Variants of an antibody Fv against a dioxygenase ferredoxin subunit

The target was the 3-phenylpropionate/trans-cinnamate dioxygenase ferredoxin subunit from Pseudomonadota.

Target (residues unprefixed): MAEDFHRVARLSDIADDEPLGVDLNGRQIALFRIDGEIHATDNICPHQYALLSDGYVEDGCVECPLHQARFDIRSGAVLCGPTDRALTVHAVRIDEGDVLVAIRA

Starting Fv (heavy and light residues prefixed H: and L:, numbered sequentially along each chain): VH: QVQLVQSGAEVKKPGASVKVSCKASGYTFTDYSIEWVRQAPRQGLEWMGEIAPKHDFKRLNQKFKDRVTMTRDTSTSTVYMELSSLRSEDTAVYYCARDSDGDGLDYWGQGTLVTVSS VL: DIVMTQTPLSLSVTPGQPASISCRSSQSVLEYYDIIFLYWYLHKPGQPPQLLIYEASKRYSGVPDRFSGSGSGTDFTLKISRVEAEDVGVYYCMQGTLSSATFGGGTKVEIK

Structures and binding changes alike came from a prediction model's assessment of each variant, not from measurement.

(1) The first candidate combined H:R59L and L:Y32M. H:R59 had grazed target Y49, while L:Y32 had hydrogen-bonded to D42 and rested against D42 and I44. The pair was predicted to be harmless, and the starting design remained the baseline. H:L59 made no steady contact, and L:M32 lost the hydrogen bond but still touched both residues, suggesting that this bond was dispensable here.

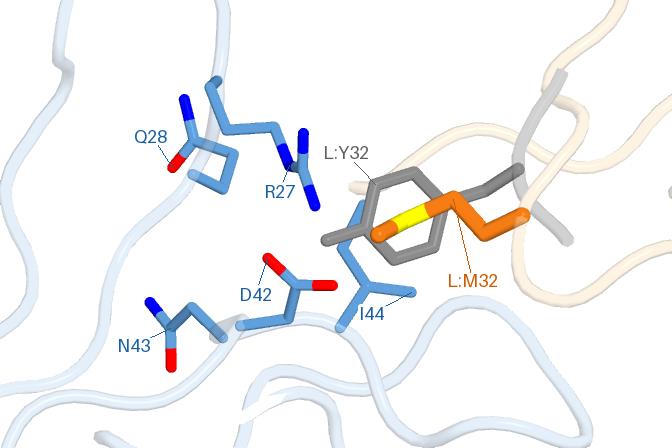
L:Y32M near target D42 and I44, with the old side chain gray, the new one orange and target residues blue. The close-ups each come from a single predicted structure, whose polar contacts are dashed; the discussion ignores those that don't recur across predictions.

(2) H:S33F, H:H55L and L:G96M were tried together. H:H55 had lain against target Y56, while H:S33 and L:G96 had only brushed L66 and Y49, respectively. This candidate came out far behind in the prediction and was dropped. It could not be placed reliably on the target, so its contacts could not explain the loss, although crowding by the much larger H:F33 was one possibility.

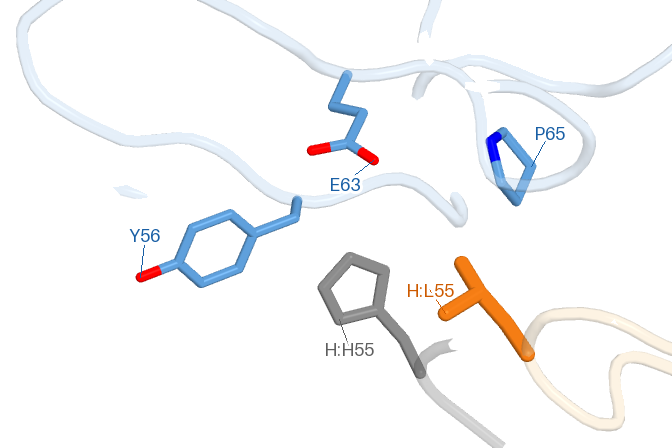
H:H55L with target Y56, E63 and P65.

(3) The next swaps were H:E50Y, H:G102L and L:L98W. H:E50 had contacted target L66, H:G102 had skimmed Q48 and H67, and L:L98 had sat against Y49 and L51. Predicted affinity decreased, and the baseline stood. No dependable binding arrangement emerged. All three swaps added bulk, which may have exceeded the available space, but none could be blamed individually.

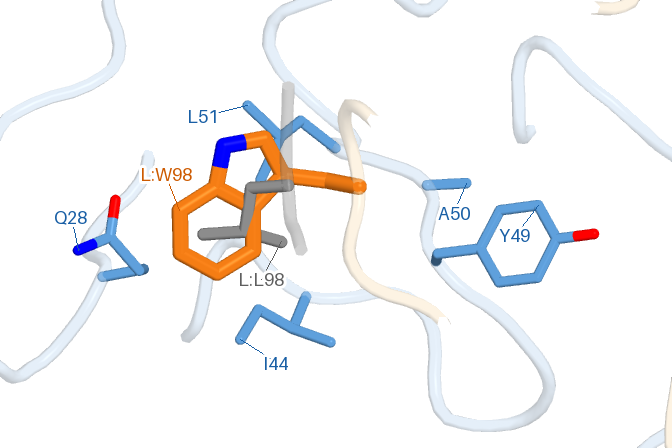
L:L98W with target I44, Y49 and L51.

(4) H:D99K was combined with L:F37Y and L:G96I. H:D99 had lacked a steady contact, L:F37 had touched target Q48 and Y49, and L:G96 had just reached Y49. The candidate was predicted to bind better and became the baseline. L:Y37 and L:I96 both lay against Y49, while H:K99 grazed Q48 and L66. Elsewhere, H:Y32 met target H67, H:D103 met Q48, and H:S100 gained a backbone hydrogen bond to Q48. Fuller enclosure of the Y49 ring may have helped, as may removing a negative charge near an acidic target, but the contributions were not separated.

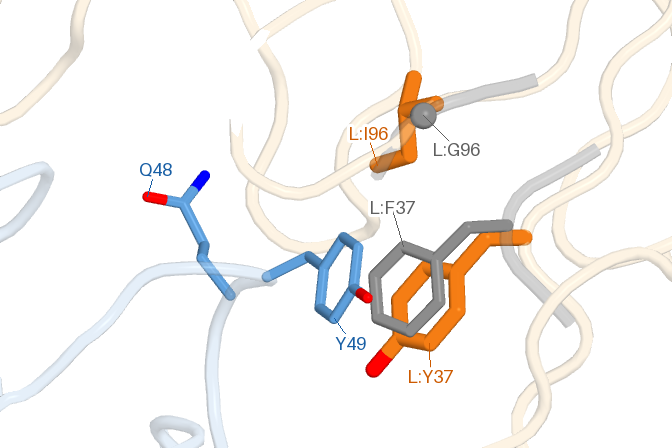
L:F37Y and L:G96I with target Q48 and Y49.

(5) This candidate carried H:A52S, H:D101Q and L:I35L. H:A52 had rested on target L66, H:D101 had touched H47 and P82 and hydrogen-bonded to H67, and L:I35 had brushed P46. The swaps were predicted to impair binding and were not kept. H:S52 added hydrogen bonds to the backbone of target P65 and L66, H:Q101 hydrogen-bonded to H47 while touching H67 and P82, and L:L35 met R85. These contacts did not explain the decline, although burying a polar hydroxyl beside target L66 could have carried a cost.

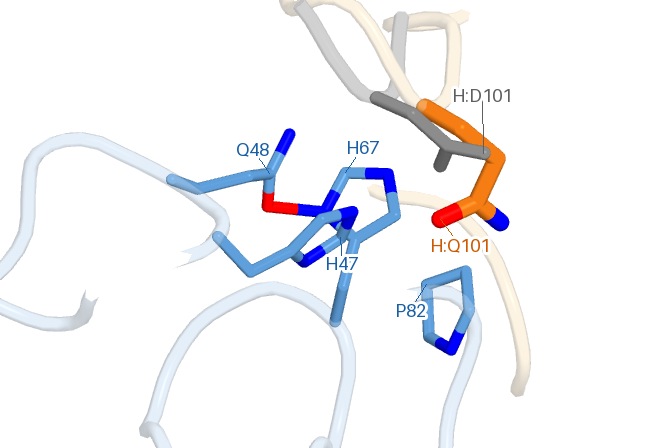
H:D101Q with target H47, H67 and P82.

(6) H:K99N was tested alone, replacing a lysine in marginal contact with target Q48 and L66. Predicted affinity was essentially unchanged, and the baseline kept lysine. The asparagine formed a hydrogen bond to Q48. Because a neutral amide served about equally well, a positive charge appeared unnecessary at this CDR-H3 position.

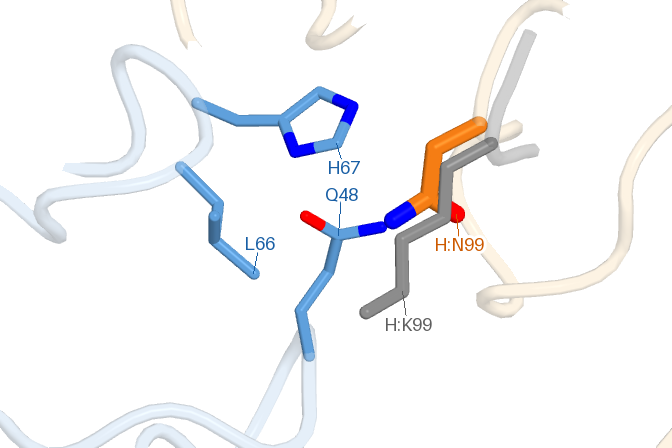
H:K99N with target Q48, L66 and H67.

(7) H:Y32F, H:H55G and H:D103E altered each heavy-chain CDR. H:Y32 had contacted target H67, H:H55 had contacted Y56, and H:D103 had lain against Q48 while hydrogen-bonding to the Y49 backbone. The candidate was predicted to bind far worse and was discarded. Its placement was too uncertain for contacts to be read. Glycine would remove the ring facing Y56, and the longer glutamate might misalign the backbone bond, but neither effect was isolated.

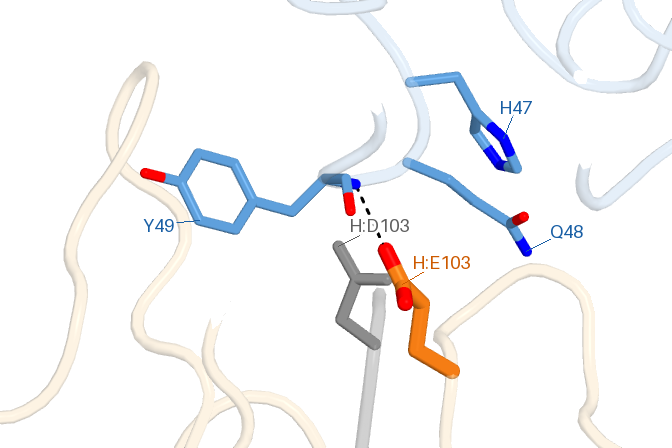
H:D103E with target H47, Q48 and Y49.

(8) H:E50V was paired with L:Y33L. In the baseline, H:E50 had only skimmed target L66, whereas L:Y33 had hydrogen-bonded to D42 and touched P46 and R85. The pair came out ahead in the prediction and was carried forward. H:V50 still made little contact, and L:L33 retained P46 and R85, with a backbone hydrogen bond to the latter. L:Y32 now bonded to D42 and H:K99 settled against target L66, although some contacts elsewhere lapsed. Removing a carboxylate beside the nonpolar L66 was a plausible benefit, but the CDR-L1 rearrangement could equally have contributed.

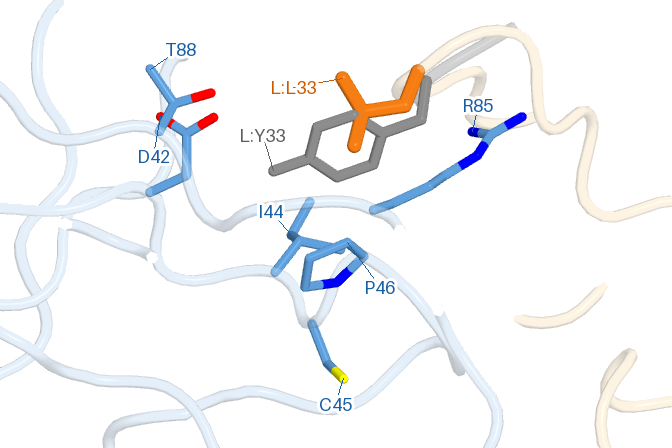
L:Y33L with target D42, P46 and R85.

(9) H:A52G, H:D103S and L:I96A each shortened a side chain. H:A52 had touched target L66, H:D103 had engaged Q48 and the Y49 backbone, and L:I96 had leaned on Y49. Together they were predicted to be harmful, leaving the baseline in place. H:G52 only grazed P65 and L66, H:S103 kept Q48 but lost the hydrogen bond, and L:A96 still reached Y49. H:P53 gained contact with target L66, but H:D101 lost H47 and P82. A generally looser fit was the likely cause.

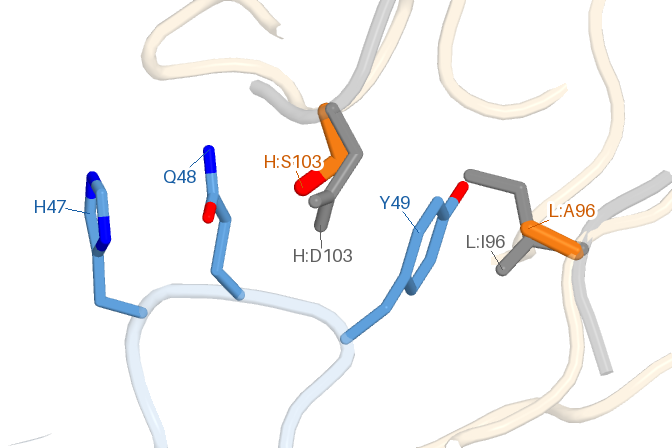
H:D103S and L:I96A with target H47, Q48 and Y49.

(10) The next candidate joined H:S33W to L:I96M. H:S33 had hydrogen-bonded to the backbone of target L66, and L:I96 had contacted Y49. Predicted affinity decreased sharply, and neither swap was retained. The Fv shifted on the target, with H:W33 lying against P65 and L66 and bonding to the P65 backbone, while L:M96 held no steady contact. Despite new hydrogen bonds elsewhere, H:A52 lost L66 and H:F57 lost both P65 and L66, suggesting that the indole had displaced CDR-H2.

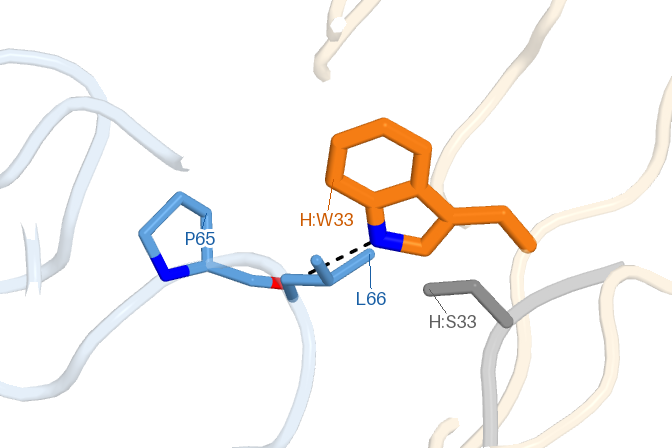
H:S33W with target P65 and L66.

(11) H:S33W was then examined alone, again replacing the serine bonded to the backbone of target L66. It too came out far behind the baseline in the prediction and was rejected. The tryptophan touched A50, P65 and L66, and the same H:A52 and H:F57 contacts disappeared. This swap was therefore sufficient for a large predicted loss, probably because it competed with CDR-H2 for the same nonpolar surface.

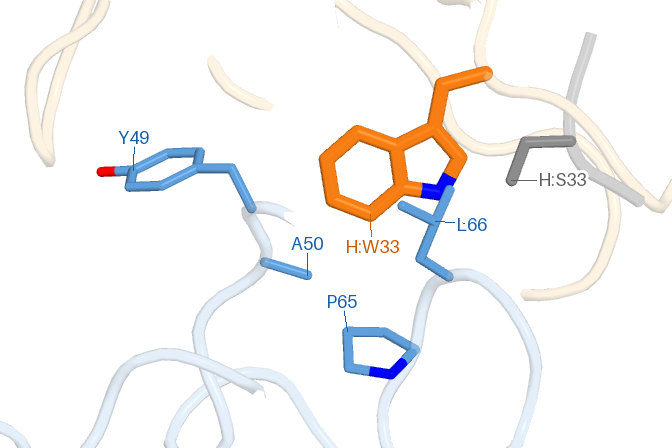
H:S33W with target A50, P65 and L66.

(12) H:F57I replaced the CDR-H2 ring that had spanned target D54, P65 and L66. The swap was predicted to impair binding severely, so phenylalanine stayed. Isoleucine reached only P65, and H:K99 exchanged its contact with L66 for one with Q48. Hydrophobicity alone seemed insufficient here, since a short, branched side chain could not cover the same area as a flat ring.

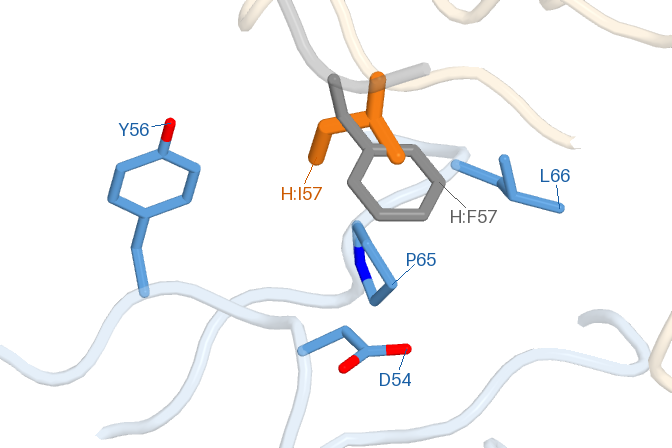
H:F57I with target D54, P65 and L66.

(13) H:D101Q returned, this time with L:L98I. H:D101 had rested against target H47 and P82, and L:L98 against Y49 and L51. The candidate was predicted to bind about as well as the baseline, which was retained. Both new residues preserved those contacts and added backbone hydrogen bonds, H:Q101 to H47 and L:I98 to Y49. This tolerance pointed toward H:A52S or L:I35L as the liability in candidate 5, although the background and accompanying swaps differed.

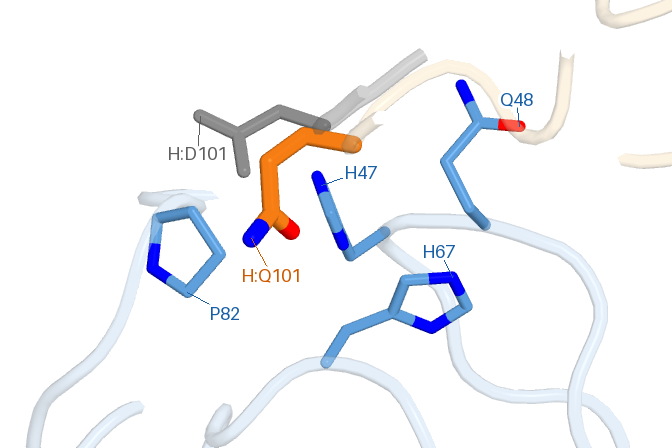
H:D101Q with target H47, Q48 and P82.

(14) H:S33A and H:G102S were introduced together. H:S33 had bonded to the backbone of target L66, while H:G102 had made no persistent contact. The swaps were predicted to be harmless but were not adopted. H:A33 merely brushed L66, and H:S102 did not engage the target. Set beside the tryptophan results, this suggested that the small size of H:S33 mattered more than its hydrogen bond.

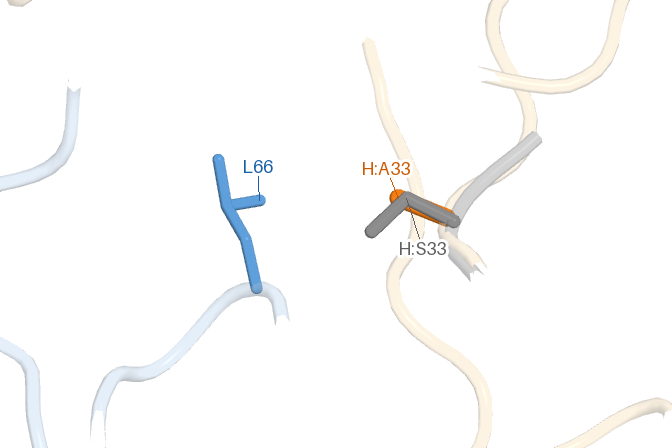
H:S33A with target L66.

(15) Another candidate combined H:S33L, H:R59E and L:Y37I. H:S33 had bonded to the target L66 backbone, H:R59 had lacked a stable partner, and L:Y37 had lain against Y49. Predicted affinity fell steeply, and the baseline was unchanged. No reliable complex was obtained, leaving the cause unresolved. Every candidate with a bulky replacement for H:S33 had fared similarly, but losing the ring beside Y49 or adding negative charge could also have mattered.

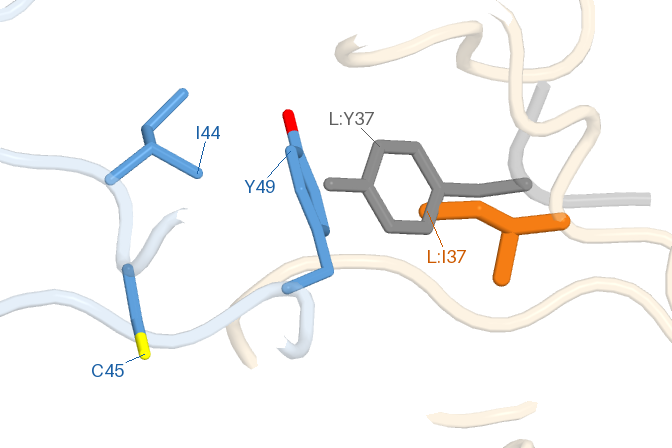
L:Y37I with target I44, C45 and Y49.

(16) L:L30A shortened a CDR-L1 leucine that had contacted target Y49. The swap was predicted to be helpful and entered the baseline. Alanine still touched Y49, while L:D34 gained a salt bridge with R85, L:Y32 reached P46 and H:K54 reached Q68. In exchange, L:L33 lost P46, and hydrogen bonds from H:H55 to E63 and from L:Y32 to the I44 backbone lapsed. The smaller side chain may have let the loop settle more favorably against the target.

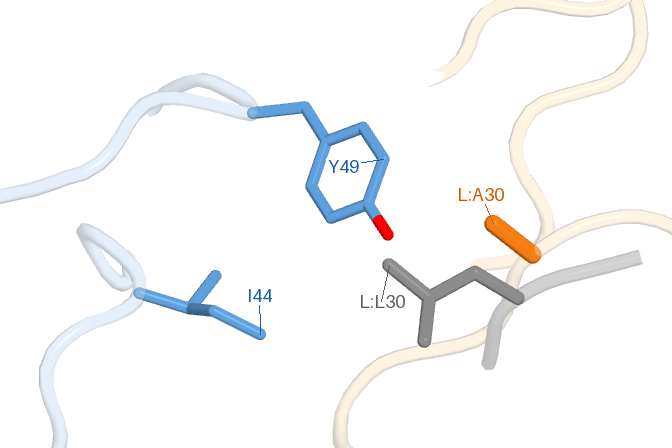
L:L30A with target I44 and Y49.

(17) L:L33I replaced a leucine that by then only grazed target R85. The candidate came out level in the prediction, and leucine was kept. Isoleucine made no lasting contact, while L:L98 picked up I44. With so little contact at this position, the branching of the side chain probably mattered little.

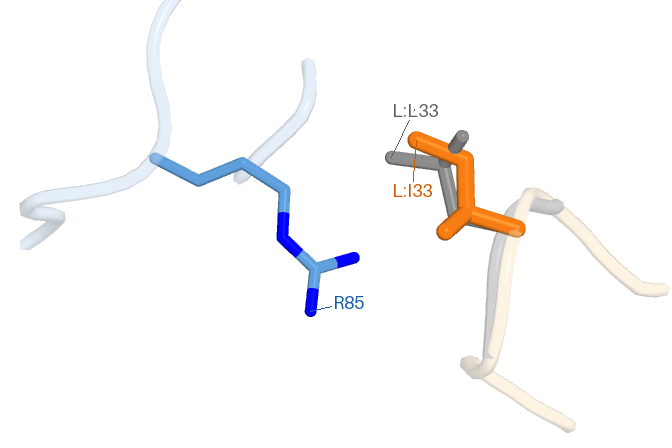
L:L33I with target R85.

The best design overall was candidate 16, which carried H:E50V, H:D99K, L:L30A, L:Y33L, L:F37Y and L:G96I. It was predicted to bind far better than the starting Fv, and its interface was modelled with confidence.

Final Fv: VH: QVQLVQSGAEVKKPGASVKVSCKASGYTFTDYSIEWVRQAPRQGLEWMGVIAPKHDFKRLNQKFKDRVTMTRDTSTSTVYMELSSLRSEDTAVYYCARKSDGDGLDYWGQGTLVTVSS VL: DIVMTQTPLSLSVTPGQPASISCRSSQSVAEYLDIIYLYWYLHKPGQPPQLLIYEASKRYSGVPDRFSGSGSGTDFTLKISRVEAEDVGVYYCMQITLSSATFGGGTKVEIK

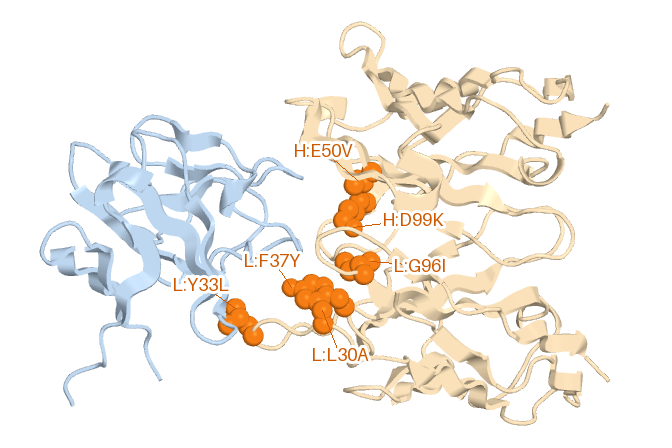
The final complex, with the target pale blue, the binder pale orange and side chains differing from the start shown as orange spheres.

Overall, the predictions favored close coverage of two largely nonpolar target patches. At P65 and L66, they favored the aromatic H:F57 beside the compact H:A52, with serine or alanine at H:33. Around Y49, they favored a small residue at L:30 together with L:Y37 and L:I96, which were introduced only as part of a group, and leucine or isoleucine at L:98. Polar contacts completed the modelled interface: H:K54, H:R59 and L:D34 formed salt bridges with target E63, D54 and R85, respectively, L:Y32 bonded to D42, and CDR-H3 engaged H47, Q48 and the Y49 backbone. Several polar positions, including H:99 and H:101, tolerated substitution.

The clearest changes to avoid were bulk at H:33 and loss of the ring at H:57. Replacing H:A52, H:H55 or H:D103 was also disfavored, though only in combined swaps. Extra hydrogen bonds did not reliably raise predicted affinity, and the predictions instead favored side chains sized to fit without displacing their neighbors.